Swaps in a minibinder against a bacterial ADP-ribosylation/crystallin J1 protein

The binder covered a surface of the bacterial protein ADP-ribosylation/crystallin J1 that was built largely from loops, with a helix along one side. The loops presented aromatic rings, prolines and small side chains among several glutamates, while the helix carried a tryptophan between charged neighbors. The starting design was a helical minibinder of 84 residues that met this surface with its first, third and fifth helices and its C-terminus. All structures and binding outcomes described here came from a structure prediction model, and none was measured.

Target sequence: MIAPTRLYRPVGEAELALIEAAGWRAFPPRLAEQPIFYPVLNFEYAEQIARDWNSKHEDAGVGYVVEFDLTGDPTGRWPVQIAGGRTHQELWVPAEELDAFNELIDGKIRLSATYREGRMVGKAE

Starting binder sequence: NAEEVIEIHQELVDGMKEIADKYDEKSDPKIVKKEMLNVIKSLKKKYPGVMPKAFDYMEKMVNKFFDNPELFKKFMTLIFAIFH

A model of the two together, with the target as the first chain:
């Protein structure tokens, strides 16, 4: 039996609303402008983006980190990529493969942290 | 196709890492912006028709954020965030 993989994703207000509308079971389809979906392996990497980018440079002034578990090991299909330092580990899921990725989600996508204007304002346990 | 999109993204990341290694927050934003746009434009030419809306979006984001000196100061920390 393969242990589940825990992943994270920084999301803005619009994507969080779509996740909620999908019952917290799936990430929304990518826009044509965004052909890759990026789940990340480290909370700290997702936090950096949600805190420093989404909450400061998106109109809603808010960023979120969501967390979720996958059934099995996704890295055979989507190898781990390192975009910056060693804690910047992510998967590159082509938009056309997002439905297959969503099918691997075990349970619900969960809100882990909330940031406004560069500050954490909430953290779930 | 999905394989070409991943290949393009790897080349984009490699090009942006090279720019990030060469420059810092004190560098001239116009020079850095021009080099970032050149990476994107060269990929657009190498892979014609593959992901045109994505390339257009990338150019728009570089122009939007690297014309603003306050946002440029965070460039070295956030270089890849603008594509997430």
């Amino acid at each position: 039996m393969i242990a589940p993989t825990r992943l994270y994703r920084p999301v803005g207000e619009a994507e969080l609303a779509l996740i909620e509308a999908a019952g917290w079971r799936a990430f929304p389809p990518r826009l044509a402008e965004q052909p890759i979906f990026y789940p990340v392996l480290n909370f700290e990497y997702a936090e950096q983006i949600a805190r420093d980018w989404n909450s400061k440079h998106e109109d809603a002034g808010v960023g979120y980190v969501v967390e979720f578990d996958l059934t099995g090991d996704p890295t055979g299909r989507w190898p781990v990529q390192i975009a910056g330092g060693r804690t910047h580990q992510e998967l590159w899921v082509p938009a056309e493969e997002l439905d297959a990725f969503n099918e691997l989600i075990d349970g619900k996508i969960r809100l882990s942290a909330t940031y406004r204007e560069g500050r954490m304002v909430g953290k779930a346990e | 196709n999905a394989e070409e999109v991943i290949e393009i993204h790897q080349e984009l990341v490699d090009g942006m890492k090279e720019i990030a290694d060469k420059y810092d927050e004190k560098s001239d934003p116009k020079i850095v912006k021009k080099e970032m746009l050149n990476v994107i434009k060269s990929l657009k030419k190498k892979y014609p028709g593959v992901m045109p809306k994505a390339f257009d979006y990338m150019e728009k984001m570089v122009n939007k954020f690297f014309d603003n000196p306050e946002l440029f100061k965070k460039f070295m920390t956030l270089i890849f965030a603008i594509f997430h």

Round 1 applied K17Q to the binder's first helix, and by the model the variant was more likely to bind than the starting design. The lysine had rested against target A83 and formed a hydrogen bond to the backbone of target I82. The glutamine bonded to the backbone of target G84 instead, while binder I6 reached target I36 and binder V13 reached target A83. A neutral amide, which can both donate and accept hydrogen bonds, may have suited this exposed backbone better than a long, charged side chain. The variant became the current lead.

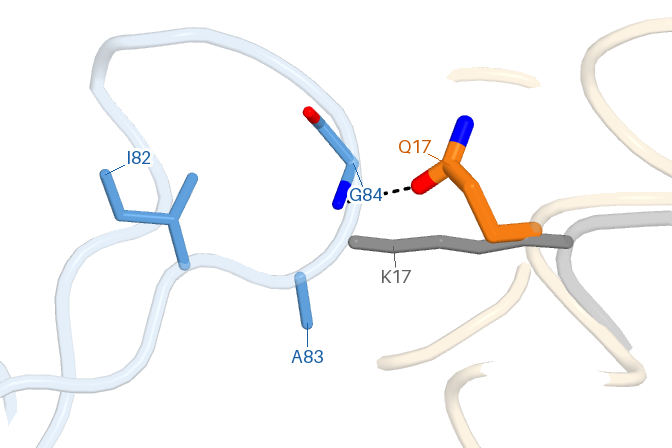
K17Q is shown beside target I82, A83 and G84, with the old side chain in gray, the new one in orange and target residues in blue. In every panel, a dashed line is a polar contact in that particular model; a bond that most other predictions lack is treated as absent in the text.

Round 2 tried K53F in the third helix, which the model rated less likely to bind than the current lead. Both side chains lay against target A32 and E33. Binder F83 gained contact with target Y38, but binder Y57 lost its hydrogen bond to target Q34 and binder K64 left target H57. A bulky hydrophobic ring was plausibly a poor neighbor for this polar loop, and the swap was dropped.

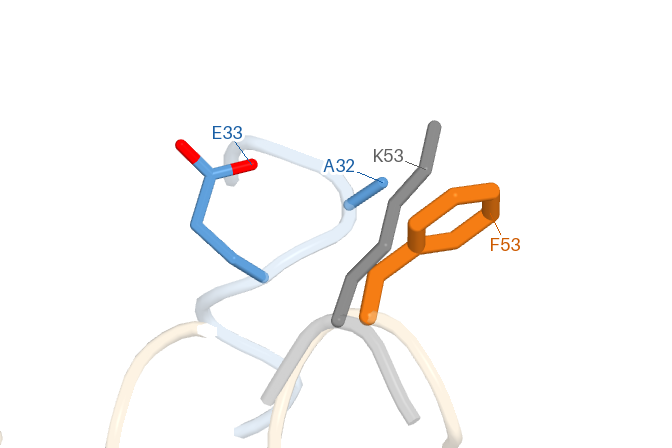
K53F is shown next to target A32 and E33.

In round 3, F65Q and F80L together lowered the modelled likelihood of binding. The glutamine still touched target W53, as the phenylalanine had. At binder position 80, leucine kept contact with target A83 but exchanged target G84 for Y45 and H88. Each swap removed an aromatic ring from the interface, so either could have been responsible, and neither was kept.

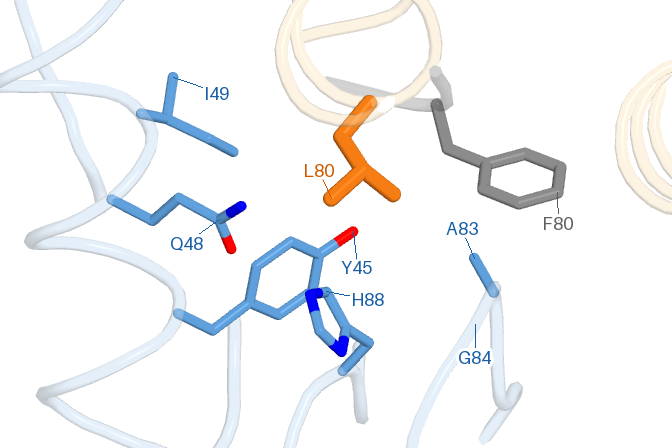
F80L is shown among target Y45, Q48, I49, A83, G84 and H88.

Round 4 combined K53E with I82P, giving a design that was more likely to bind, by the model. The glutamate stayed against target A32 and E33. The proline kept the isoleucine's contact with target W53, and its backbone formed a hydrogen bond to target Q34. Elsewhere, binder E70 gained a salt bridge with target K56, although binder Y57 lost its own bond to target Q34. The new polar links may have helped, but nothing in the contacts explained why a glutamate would suit a site beside target E33, and neither swap could be credited alone. Both entered the current lead.

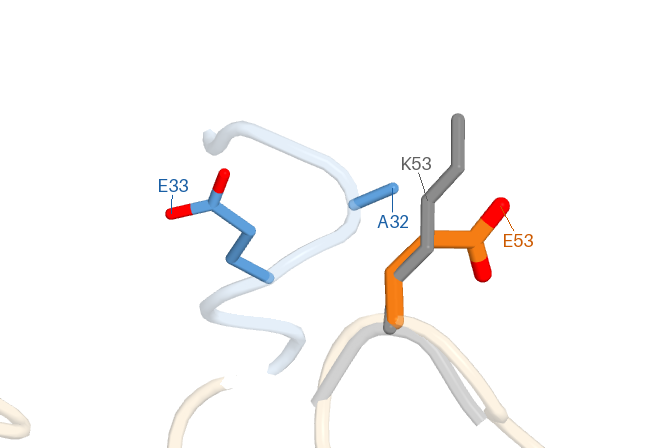
K53E is shown alongside target A32 and E33.

Round 5 placed L78N and A81M in the fifth helix, and the model judged binding less likely. Binder L78 had leaned on target D52, whereas the asparagine hydrogen-bonded to target Q48. The methionine kept the alanine's contacts with target I49 and W53 and also reached D52. However, binder I6 and V13 parted from target I36 and A83, and the backbone of binder F83 lost its bond to target R30. These distant losses suggested a shift in how the binder sat, and the pair was discarded.

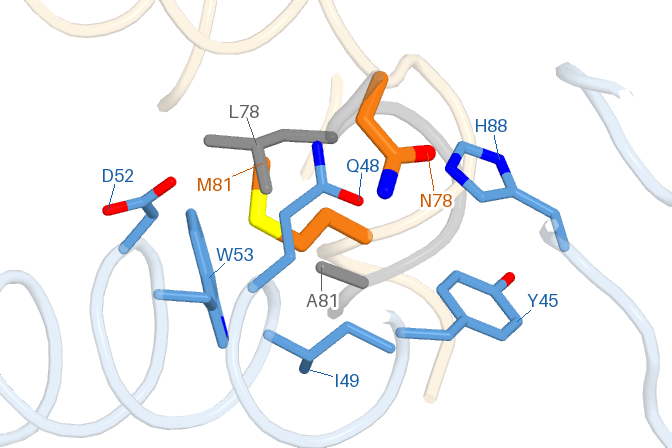
L78N and A81M are shown with target Y45, Q48, I49, D52, W53 and H88.

Round 6 changed the binder's C-terminal residue with H84N, leaving it less likely to bind according to the model. The histidine had nestled against target Y38 and I49 and hydrogen-bonded to target E90. Asparagine preserved the backbone bonds to target R9 and R30, still touched Y38 and added a side-chain bond to R9, but it no longer reached I49 or E90. The imidazole ring seemed better able to serve nonpolar and acidic neighbors at once, and the histidine stayed.

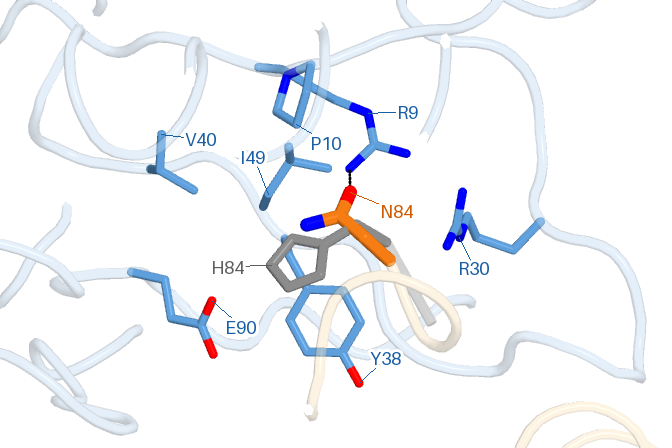
H84N is shown amid target residues including R9, R30, Y38, I49 and E90.

Round 7 introduced A2K and I6V, and by the model the result was far less likely to bind. Binder A2 had sat against target P94 and E96, and binder I6 against target I36, W92 and P94. The variant could not be placed reliably on the target, so its contacts were unknown. Lysine may have crowded a close approach, or the shorter valine may have left a hydrophobic gap. The current lead was unchanged.

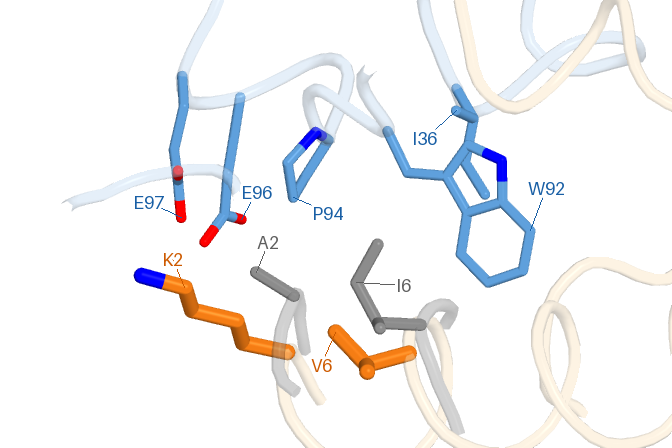
A2K and I6V are laid onto the earlier design's pose, near target I36, W92, P94, E96 and E97.

With A54M and E70R in round 8, the predicted likelihood of binding fell sharply. Methionine touched target P35 just as alanine had, but arginine lost the glutamate's salt bridge to target K56 and found no lasting partner. Binder Y57 also left target Q34, and binder F80 left target A83. Reversing a charge opposite a lysine was one plausible cause, and extra bulk against the proline was another. Both swaps were set aside.

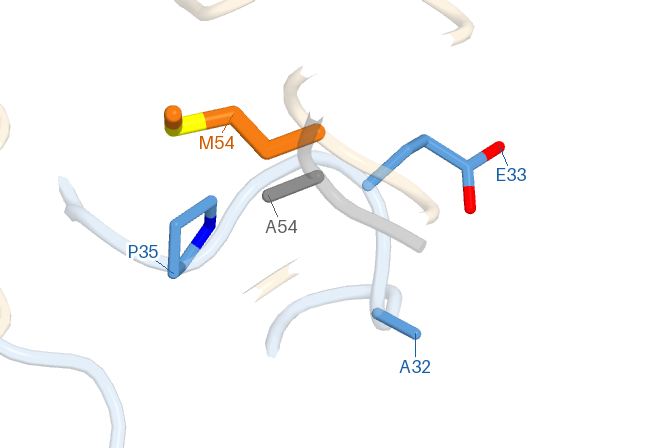
A54M is shown by target A32, E33 and P35.

Round 9 paired Q10K with L78P, which the model found far less likely to bind. Lysine retained the glutamine's contact with target W92, while proline touched target Q48 in place of D52. Binder M61 came away from target W53, and the backbone of binder F83 lost its bond to target R30. Proline restricts the backbone and lacks an amide hydrogen, so it may have disturbed the fifth helix, although this round did not separate the swaps. Neither was carried forward.

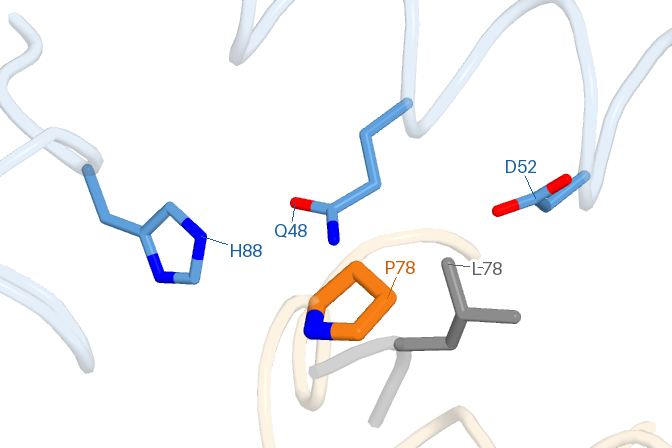
L78P is shown near target Q48, D52 and H88.

Round 10 brought E4L and A20I into the first helix and made the design more likely to bind, by the model. Neither original residue had a persistent contact with the target. The leucine had none either, and the isoleucine only grazed target G84. New hydrogen bonds appeared elsewhere, from the backbone of binder A2 to target E96 and from binder T77 to target Q48. Direct contacts did not explain the gain, which may have come from a change in how the helix was held. The current lead took up both swaps.

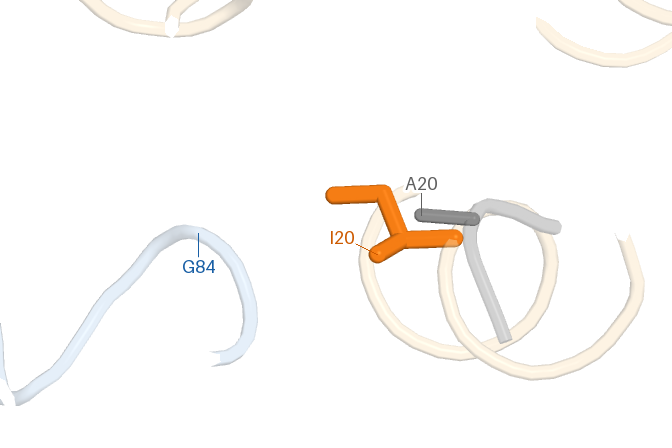
A20I is shown with target G84.

In round 11, P82M left the design about as likely to bind as the current lead, according to the model. Methionine lay against target W53, as proline and isoleucine had before it. Binder F65 gained contact with that tryptophan as binder K64 lost it, and binder T77 gave up its bond to target Q48. The position appeared to accept nonpolar side chains of quite different shapes, and proline was retained.

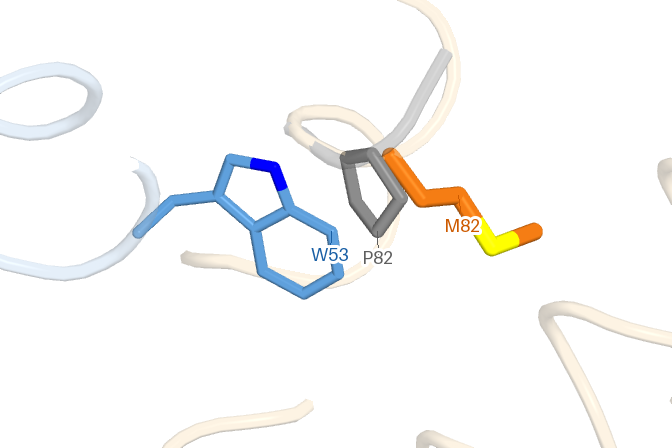
P82M is shown beside target W53.

Round 12 tested Q10K with K64F, and the modelled likelihood of binding was essentially unchanged. Lysine at binder position 10 again rested on target W92. Phenylalanine at position 64 kept contact with target W53 but could not make the lysine's hydrogen bond to the backbone of target H57, so that bond seemed dispensable. The tolerance of Q10K here also pointed toward L78P as the main problem in round 9, without proving it. The current lead stayed as it was.

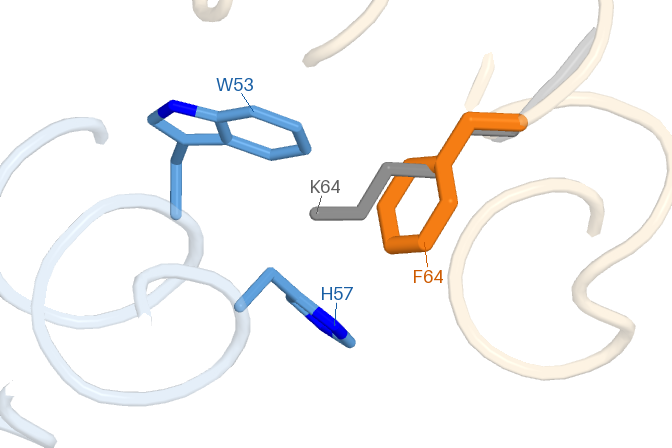
K64F is shown next to target W53 and H57.

Round 13 applied V5M and H9W, producing a variant that the model rated far less likely to bind. Binder V5 had fitted against target P35 and I36. Binder H9 had sat among target I36, Y38 and W92, with a hydrogen bond to Y38. No dependable bound arrangement emerged for the variant. Both swaps added bulk where the first helix approached the target closely, making crowding a reasonable inference, and both were rejected.

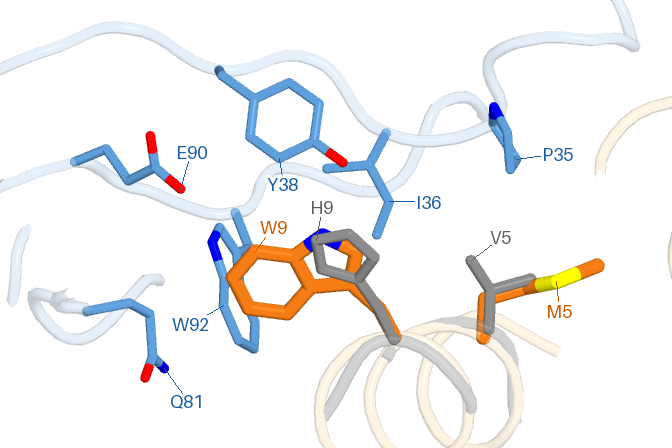
V5M and H9W are laid onto the earlier design's pose, with target P35, I36, Y38, Q81, E90 and W92.

After F80M in round 14, binding was less likely by the model. The phenylalanine had covered target A83 and G84, whereas methionine held no consistent contact. Binder I6, V13 and M61 also separated from target I36, A83 and W53, respectively. A flat, rigid ring probably lay over these small residues better than an aliphatic chain could, a reading consistent with the leucine variant of round 3. The current lead kept F80.

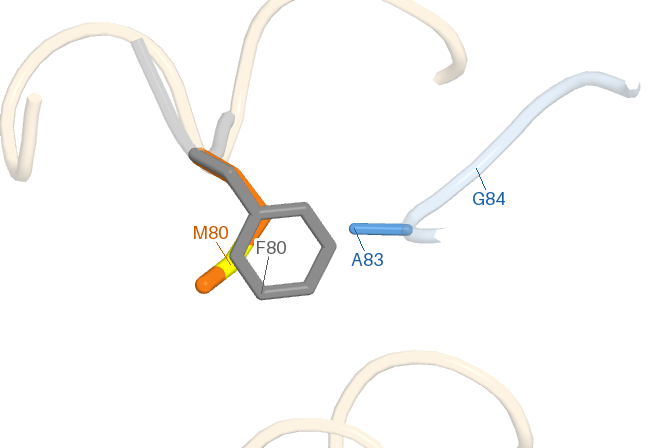
F80M is shown alongside target A83 and G84.

Round 15 tried H9L alone, and the model made the design far less likely to bind. The histidine's contacts with target I36, Y38 and W92 could not be compared with the leucine's, because the variant had no trustworthy placement. Leucine is hydrophobic and of broadly similar size, but it is not flat and its side chain cannot hydrogen-bond to target Y38. This site therefore appeared to need histidine's shape, its polarity or both, which would also fit round 13. The swap was dropped.

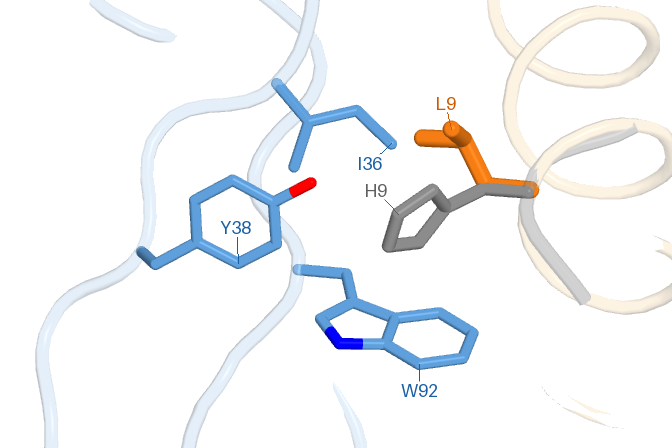
H9L is laid onto the earlier design's pose, among target I36, Y38 and W92.

Round 16 combined I6L and A81L, with a large drop in the predicted likelihood of binding. Leucine at binder position 6 kept target W92 and P94 but missed I36, while leucine at position 81 touched target I49 and W53 as alanine had. Binder Q17 lost its bond to the backbone of target G84, and binder K74 lost a salt bridge with target D52. Altered branching at position 6 or added bulk at position 81 could have unseated the binder, in line with rounds 7 and 5, respectively. Neither swap was adopted.

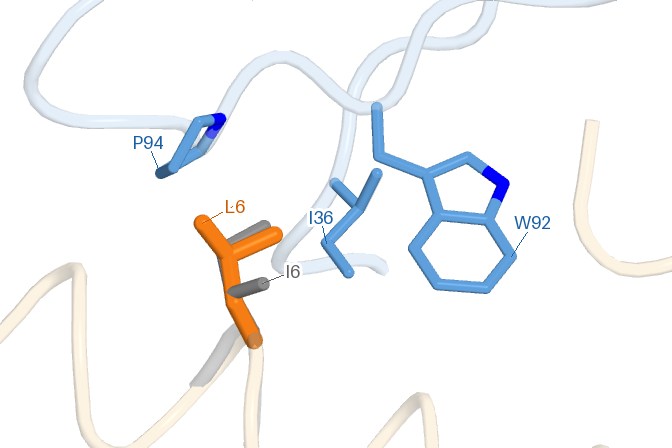
I6L is shown by target I36, W92 and P94.

Round 17 introduced Q10M and Y57S, and the variant was far less likely to bind, by the model. Methionine only brushed target W92, on which the glutamine had rested. Serine kept the tyrosine's contact with target E33 but not Q34. Along the first helix, binder V5, I6 and V13 lost target P35, I36 and A83, respectively. Either the missing ring or the looser contact with the tryptophan may have let the binder shift, and the pair was discarded.

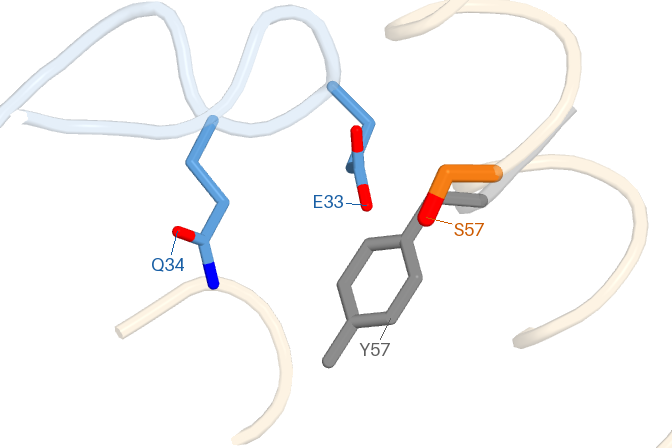
Y57S is shown near target E33 and Q34.

The best design overall was the lead established in round 10, which carried E4L, K17Q, A20I, K53E and I82P. By the model, it was far more likely to bind than the starting design, and its interface was predicted with confidence.

Final binder sequence: NAELVIEIHQELVDGMQEIIDKYDEKSDPKIVKKEMLNVIKSLKKKYPGVMPEAFDYMEKMVNKFFDNPELFKKFMTLIFAPFH

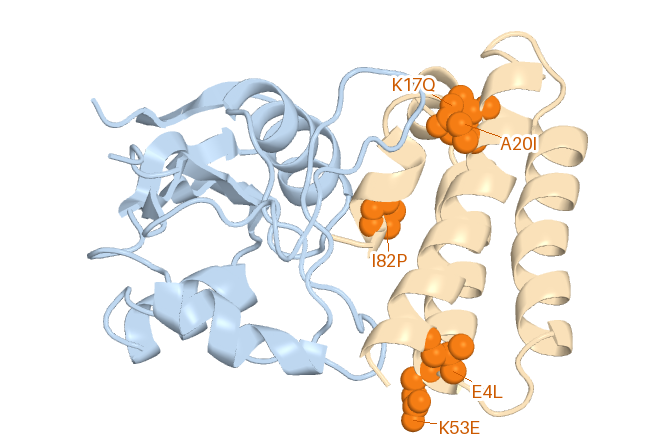
The whole final complex is shown with the target in pale blue, the binder in pale orange and the side chains that differ from the start as orange spheres.

Taken together, the predictions favored a first helix fitted closely to target P35, I36, Y38, W92 and P94. Single swaps gave the clearest support for histidine at binder position 9, bonded to target Y38, and for a neutral amide at position 17, facing the backbone of target G84. They also favored an aromatic ring at binder position 80, over target A83 and G84, and histidine at position 84, between target Y38, I49 and E90. Paired swaps pointed less firmly to alanine at binder positions 2, 54 and 81, β-branched residues at V5 and I6, tyrosine at 57, leucine at 78 and an acid at 70 opposite target K56. Binder positions 64 and 82 tolerated other side chains that stayed against target W53. The changes to avoid, by the model, were adding bulk at the small interface positions, replacing either histidine, removing interface rings, placing phenylalanine at binder position 53 or proline at 78, and reversing the charge at 70.